# Fitting an antibody to a bacterial histidine kinase

This site on a bacterial histidine kinase poses a mixed chemical problem. Its strands and loops set greasy methionines and leucines beside charged and polar groups, so a binder must cover nonpolar surface while finding partners for the polar atoms it takes out of water.

Target sequence: MSVNELDKLIKDIVVLATELKNKFTHEVSAPVNYACIFAQKQEEYEDLIRAAARLDTVIMEMTNGLLFELAGIETMSGTLKLLKIRQPDPTRPERGYADFTVADFSGFKQAYLNKTGFKLIVRPQLKMEMIELM

Starting antibody Fv: VH: EVQLVQSGAEVKKPGESLKISCKGSGYSLKYQWIGWVRQMPGKGLEWMGIINVDDSDTRYSPSFQGQVTISADKSISTAYLQWSSLKASDTAMYYCARDDWEEGSLDFWGQGTLVTVSS VL: DIQMTQSPSSLSASVGDRVTITCRASQSVYNQLNWYQQKPGKAPKLLIYAASSLFSGVPSRFSGSGSGTDFTLTISSLQPEDFATYYCQQNQSLPLTFGQGTKVEVK

The predicted pose of the binder on its target:
Amino acid sequence: MSVNELDKLIKDIVVLATELKNKFTHEVSAPVNYACIFAQKQEEYEDLIRAAARLDTVIMEMTNGLLFELAGIETMSGTLKLLKIRQPDPTRPERGYADFTVADFSGFKQAYLNKTGFKLIVRPQLKMEMIELM
Amino acid sequence: EVQLVQSGAEVKKPGESLKISCKGSGYSLKYQWIGWVRQMPGKGLEWMGIINVDDSDTRYSPSFQGQVTISADKSISTAYLQWSSLKASDTAMYYCARDDWEEGSLDFWGQGTLVTVSS
Amino acid sequence: DIQMTQSPSSLSASVGDRVTITCRASQSVYNQLNWYQQKPGKAPKLLIYAASSLFSGVPSRFSGSGSGTDFTLTISSLQPEDFATYYCQQNQSLPLTFGQGTKVEVK
């Protein structure tokens, strides 16, 4: 897999995630802060890791993949600087996802958490909360 | 590869101070959260608290707040667990473990440090 | 604090048995539930995260299920290396809490 093919895959994931965010929320200008690629097979995982290593440096081995800090990839929702490449997981058939920064998270939580498809994820030891839209 | 190496076993008397260490190796400290877990002899696991090694942001379990000090030295990628005055009830195995900020799991563990406090 | 109660506290089993361990939270932890294995004198090892996701290198005979308050760890065919103590742990709310453990012993 070439660096250009990886760049296109990342941008395509951010486009789809942005379209989903804009369809189901009012947060149309929330910037991307993170993207994740789900490898579908072990061979693809290794190819993606090799391509990503040519872009920038692995900054952390994580529970289910590798985290990369990028110099910056321009996407429709801002500059992406953080990328995870995730090992294959049969329970997660999607190609990837992106996270977005919401300026008023408390208001966002109150408005959307009761709606179907929104799920609260907390990391209280890190003072961090996230809401996932499926 | 993430690896956590803890300092060696300690035999202490009540009233003595102690500082044990957990040295991590990895690519970046920015996301390195290290938790501490106590296991008293023959008992289960107890979460004591957590620290970010890069900025020393620290959280304690209420059961351990004021009983121990969790600290870090980012220049050597090391987290510490410290007592100012040990008690016999502090006799336990102490583990450090990495908390994956995204999944919230303790995915890499140190080998443990046995602390024995007796007269 | 969220209390995590494991059942049973111990069990005796033979190689080849299907083993089921349950974990109940005193309030909903959604899918924020991890399972660990600990052998005597060794550090715990992560088996399952996010209730049902298998950690890298863990044999497929281990599986996790459940959400909310009721969770199950299953070993489909017990192997000799699986005699150990198993802990569930919630990461939904501070303080993070473990179950009391389930010891799986040879029958």

Antibody residues are marked heavy or light, and numbering runs sequentially along each chain. Every structure here, and every verdict on what an edit does to binding, comes from computation rather than measurement. Each variant is made from the best design so far, the incumbent, and compared with it.

## Heavy Y31K

Problem: Heavy Y31, in CDR-H1, rests against target I59 and L82. What happens when lysine replaces the ring?

Solution: The edit is predicted to be harmless but no gain, and the incumbent stays. Lysine only grazes target M60, while heavy Y27 and W101 lose some packing. These contacts apparently contribute little here.

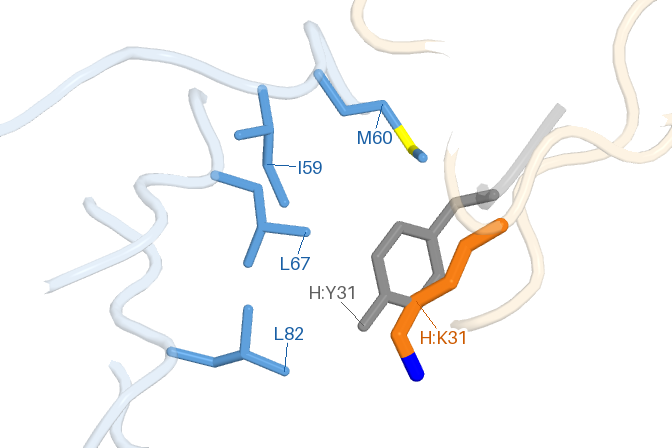
Heavy Y31K near target I59, M60, L67 and L82, with the old side chain gray, the new one orange and target residues blue. The close-ups each come from a single predicted structure, whose polar contacts are dashed; the text goes by what most predictions agree on, which may be fewer bonds.

## Light Y49L

Problem: Framework residue light Y49 lies against target T63 and hydrogen-bonds to target N64. How does leucine fare there?

Solution: The modelled interaction gets stronger, and this variant becomes the incumbent. Leucine keeps the T63 contact without the N64 bond. Heavy E103 also loses its bond to N64 but gains a salt bridge to target K84, and light S53 gains hydrogen bonds to target D89 and T91. The smaller side chain may let its neighbours settle more favorably.

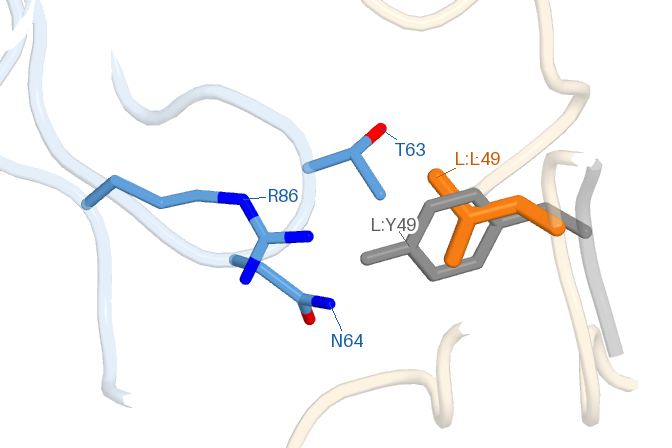
Light Y49L beside target T63, N64 and R86.

## Heavy G104L

Problem: Heavy G104, in CDR-H3, just brushes target R123. What does adding a leucine side chain do?

Solution: It is expected to hurt badly and is dropped. The variant cannot be placed reliably on the target, so contacts offer no explanation. The loop may need glycine's small size or backbone freedom.

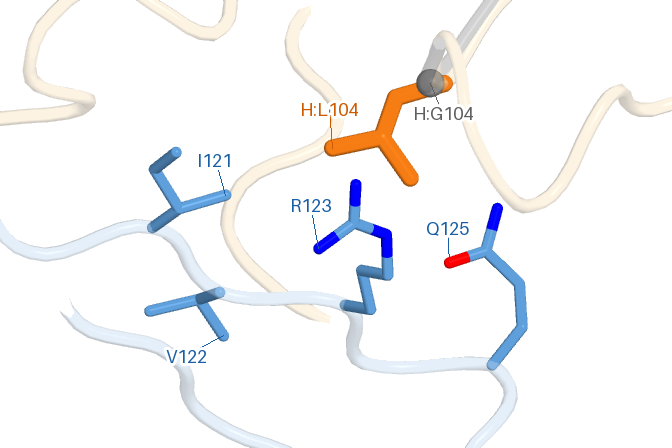
Heavy G104L with target I121, V122, R123 and Q125.

## Light F55S

Problem: The ring of light F55, in CDR-L2, leans on target T63. How does a small, polar serine compare?

Solution: The predicted effect is negative, so phenylalanine stays. Serine scarcely reaches T63, and hydrogen bonds disappear from light S53 to target T91 and from the light L54 backbone to target N64. The ring probably both covers T63 and positions its own loop.

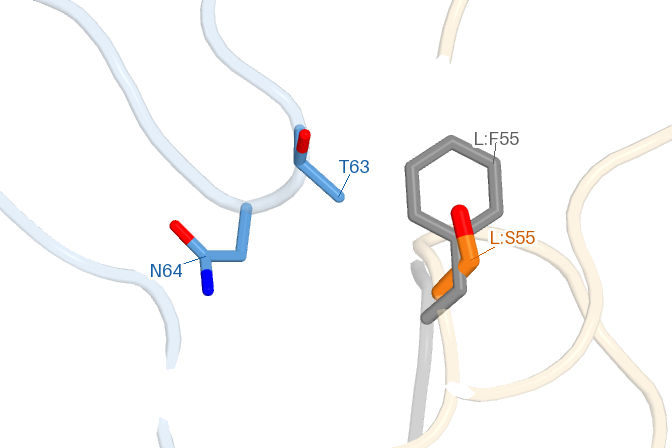
Light F55S next to target T63 and N64.

## Heavy D99F

Problem: Heavy D99, in CDR-H3, touches target Q125 and hydrogen-bonds to it. What follows from a swap to phenylalanine?

Solution: This variant is expected to be a stronger binder and takes over as incumbent. The ring only skims target R123. Heavy E102 now lies against target Y97, though also near the target's acidic D99 and E132, while heavy W33, W47 and I50 lose contacts with target Q125 or L126. These changes do not clearly explain the gain; removing a partly buried charge may contribute.

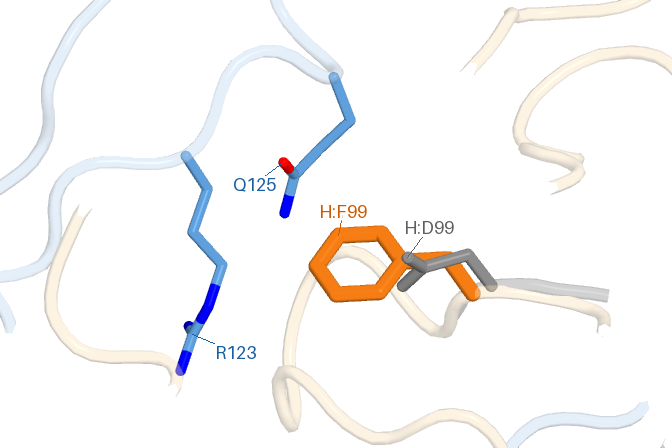
Heavy D99F with target R123 and Q125.

## Light N31D

Problem: Light N31, in CDR-L1, makes glancing contact with target K119. What is the effect of a negatively charged aspartate?

Solution: The edit is predicted to be harmful and is not kept. Aspartate does form a salt bridge with K119, but among other shifts, heavy W101 loses contact with target Y34 and heavy E102 with target Y97. An exposed ion pair may be worth less than the packing it disturbs.

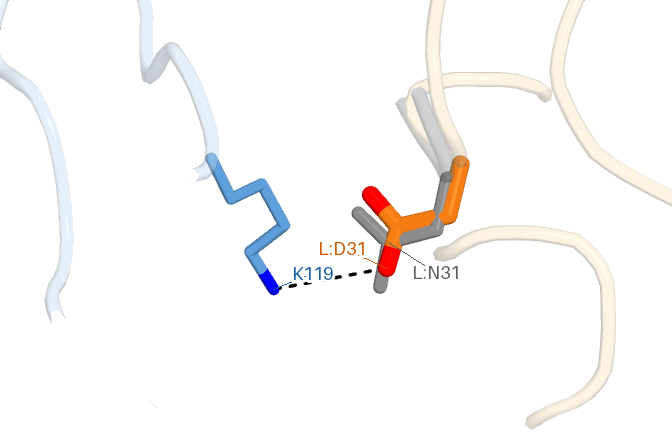
Light N31D beside target K119.

## Heavy Y31V

Problem: In the incumbent, heavy Y31 contacts target M60, L67, L82 and L126 and hydrogen-bonds to target E69. What if it shrinks to valine?

Solution: Predicted binding is about the same, and tyrosine is retained. Valine has only a faint contact with M60. Since lysine was tolerated too, this position seems less important than its contacts suggest.

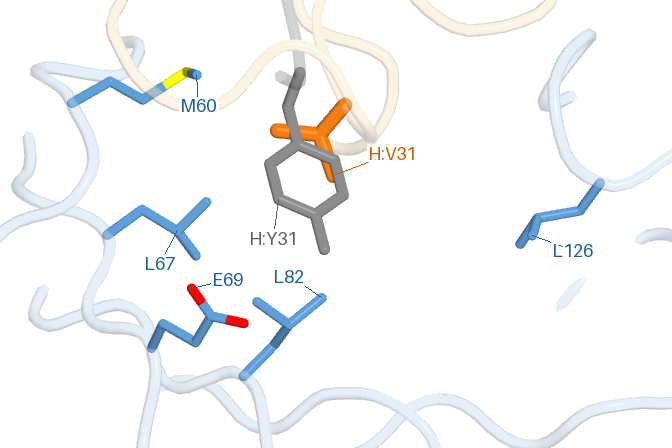
Heavy Y31V among target M60, L67, E69, L82 and L126.

## Light L49Q

Problem: Light L49 sits against target T63. How does glutamine, similar in size but polar, perform in this framework position?

Solution: The modelled interaction gets much weaker, and leucine stays. No dependable bound structure emerges. Tyrosine and leucine both offer T63 a nonpolar surface, so an amide may be too costly to bury here.

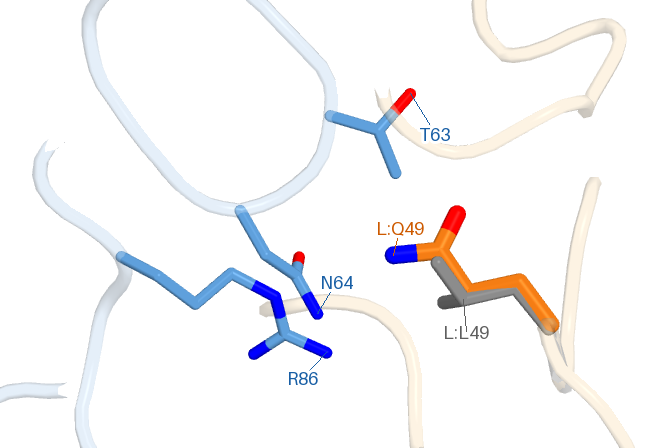
Light L49Q, laid onto the earlier design's pose, with target T63, N64 and R86.

## Light Y30N

Problem: Light Y30, in CDR-L1, lightly brushes target L113 and N114. What does asparagine change?

Solution: The predicted effect is neutral, leaving the incumbent in place. Asparagine grazes target K119 and L120 instead, probably exchanging one marginal contact for another.

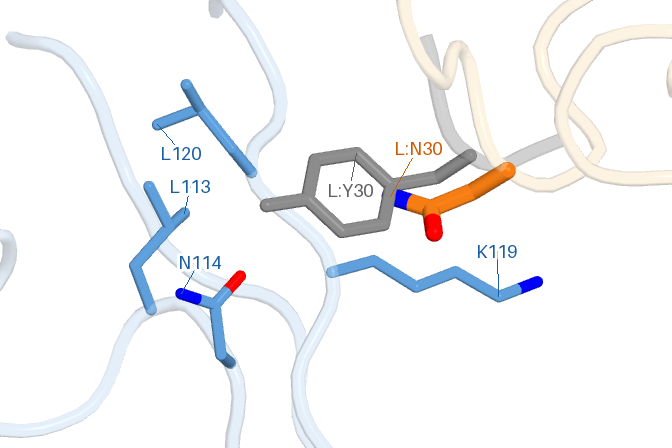
Light Y30N with target L113, N114, K119 and L120.

## Heavy D55I

Problem: Heavy D55, in CDR-H2, has no consistent contact with the target. What comes of trading its charge for a hydrophobic isoleucine?

Solution: The edit is expected neither to help nor to hurt, and is set aside. Isoleucine finds no lasting partner either, although heavy E102 loses its packing against target Y97. The position likely lies outside the working interface.

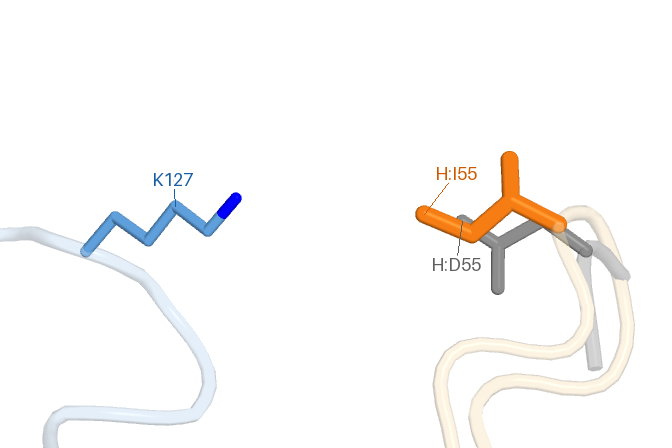
Heavy D55I and target K127.

## Light Q32N

Problem: Light Q32, in CDR-L1, hydrogen-bonds to target R123. What happens with asparagine, one carbon shorter?

Solution: The modelled interaction holds steady, and the incumbent stands. Asparagine bonds to the backbone of target L120, while heavy W101 and E102 pick up contacts with R123, which may offset the lost bond.

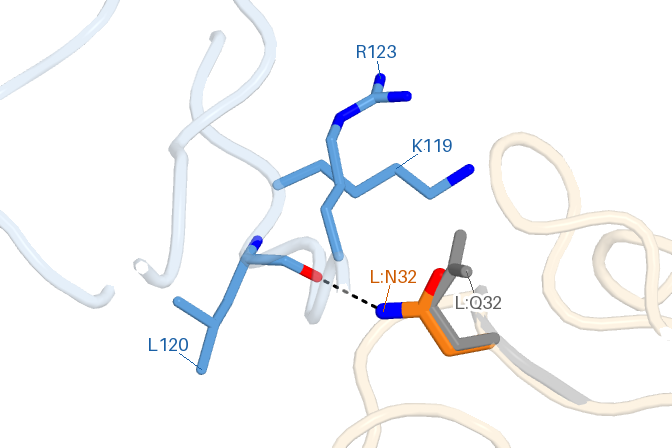
Light Q32N near target K119, L120 and R123.

## Heavy W33L

Problem: Heavy W33, in CDR-H1, lies across target P124 and Q125. How does the smaller leucine compare?

Solution: It is predicted to be harmless, with no advantage, so tryptophan remains. Leucine keeps the Q125 contact, and heavy E102 gains a salt bridge to target K84. The full indole ring appears dispensable.

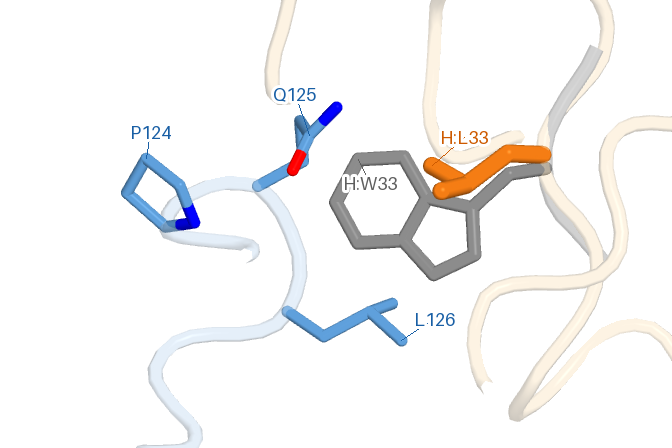
Heavy W33L with target P124, Q125 and L126.

## Heavy D100Y

Problem: Heavy D100, in CDR-H3, contacts target M62 and T63 and hydrogen-bonds to both the backbone and the side chain of T63. What does tyrosine do here?

Solution: The variant is expected to be a far weaker binder and is discarded. Its position on the target is too uncertain to interpret. A bulky ring probably cannot fit this space or reproduce the compact carboxylate's hydrogen bonds.

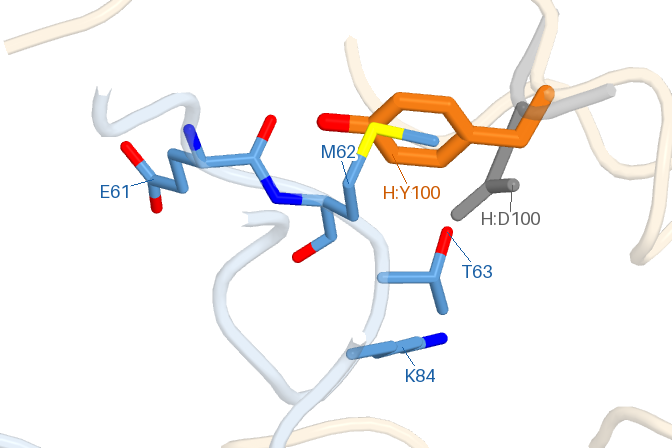
Heavy D100Y, laid onto the earlier design's pose, with target E61, M62, T63 and K84.

## Light Q32R

Problem: Light Q32 still hydrogen-bonds to target R123. What if it becomes a long, positively charged arginine?

Solution: This edit is expected to hurt, and glutamine stays. Arginine bonds to the backbone of target V122 instead, and the contacts of heavy W101, E102 and E103 shift. Both neutral amides are tolerated, so extra length or a positive charge near R123 is the likely cost.

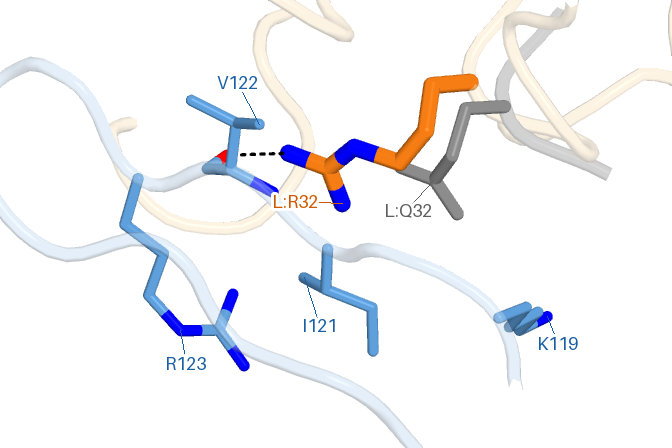
Light Q32R among target K119, I121, V122 and R123.

## Light L94F

Problem: Light L94, in CDR-L3, rests on target P124. How does the larger phenylalanine fare?

Solution: Computed binding hardly moves, and the edit is not carried forward. The ring makes no persistent target contact, while heavy S28 and Y31 gain contacts with target I59. Either those compensate or the leucine contact matters little.

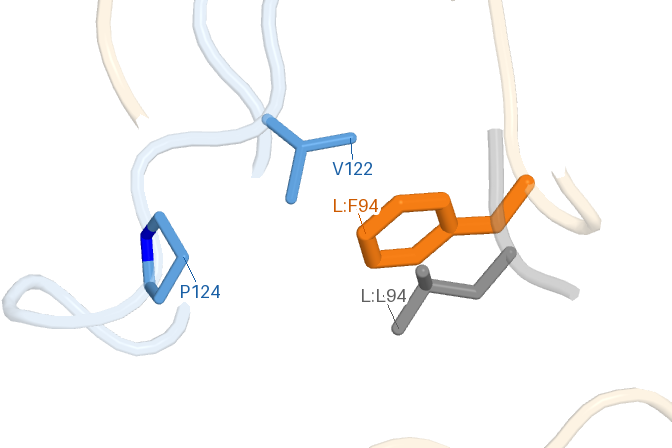
Light L94F with target V122 and P124.

## Heavy E102T

Problem: Heavy E102, in CDR-H3, lies against target Y34 and Y97, hydrogen-bonds to Y97 and, through its backbone, to target R123, and sits near target D99 and E132. What results from threonine?

Solution: The predicted effect is positive, making this variant the incumbent. Threonine contacts Y34 and target K84 and hydrogen-bonds to the lysine. Heavy D100 gains a salt bridge to K84, and light Y30 meets target K119. A short, neutral side chain plausibly relieves repulsion from the target's acids while still offering a polar partner.

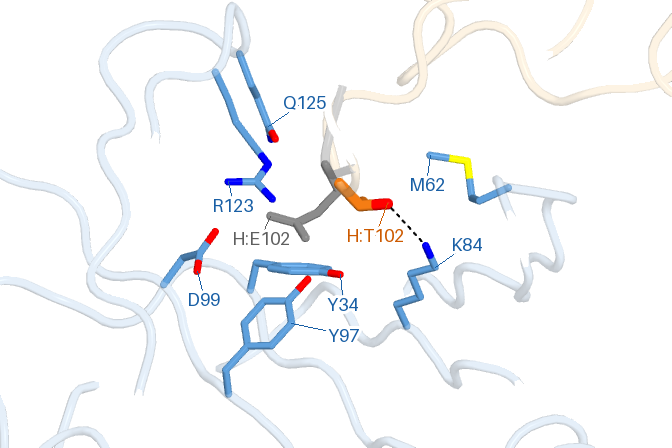
Heavy E102T with target Y34, K84, Y97, D99 and R123.

## What the target wants from a binder

The best design combines light Y49L, heavy D99F and heavy E102T. It is expected to be a far stronger binder than the start, and its interface is modelled with confidence.

Final sequence: VH: EVQLVQSGAEVKKPGESLKISCKGSGYSLKYQWIGWVRQMPGKGLEWMGIINVDDSDTRYSPSFQGQVTISADKSISTAYLQWSSLKASDTAMYYCARFDWTEGSLDFWGQGTLVTVSS VL: DIQMTQSPSSLSASVGDRVTITCRASQSVYNQLNWYQQKPGKAPKLLILAASSLFSGVPSRFSGSGSGTDFTLTISSLQPEDFATYYCQQNQSLPLTFGQGTKVEVK

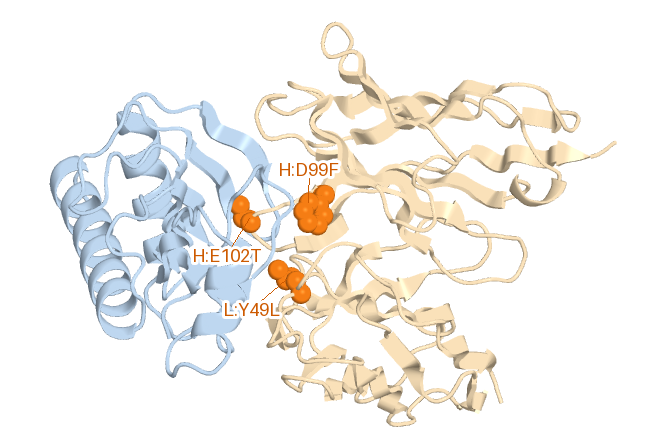
The whole final complex, with the target pale blue, the binder pale orange and side chains that differ from the start as orange spheres.

The predictions favor an interface built around target T63. Heavy D100, S105 and D107 supply its hydrogen bonds, while light L49 and F55 give it nonpolar cover. That suggests keeping a compact acid at heavy 100, leucine at light 49 and a large hydrophobic side chain at light 55.

Elsewhere in CDR-H3, the predictions favor phenylalanine over aspartate at heavy 99, a short, neutral, polar residue at heavy 102, and glycine at heavy 104. Heavy W101 covers target Y34, M62, L67 and L82, and heavy E103 pairs with target K84 and R86, though neither was edited to test its worth. Acids appear best placed beside those basic residues and away from target D99 and E132.

The predictions disfavor bulk at heavy 100 or 104, polar replacements for light L49 or F55, arginine at light 32, and aspartate at light 31 despite its salt bridge. Heavy 31, 33 and 55 and light 30 and 94 accept the substitutions tried with little predicted change, so a contact visible in a model is not necessarily one that carries the interface.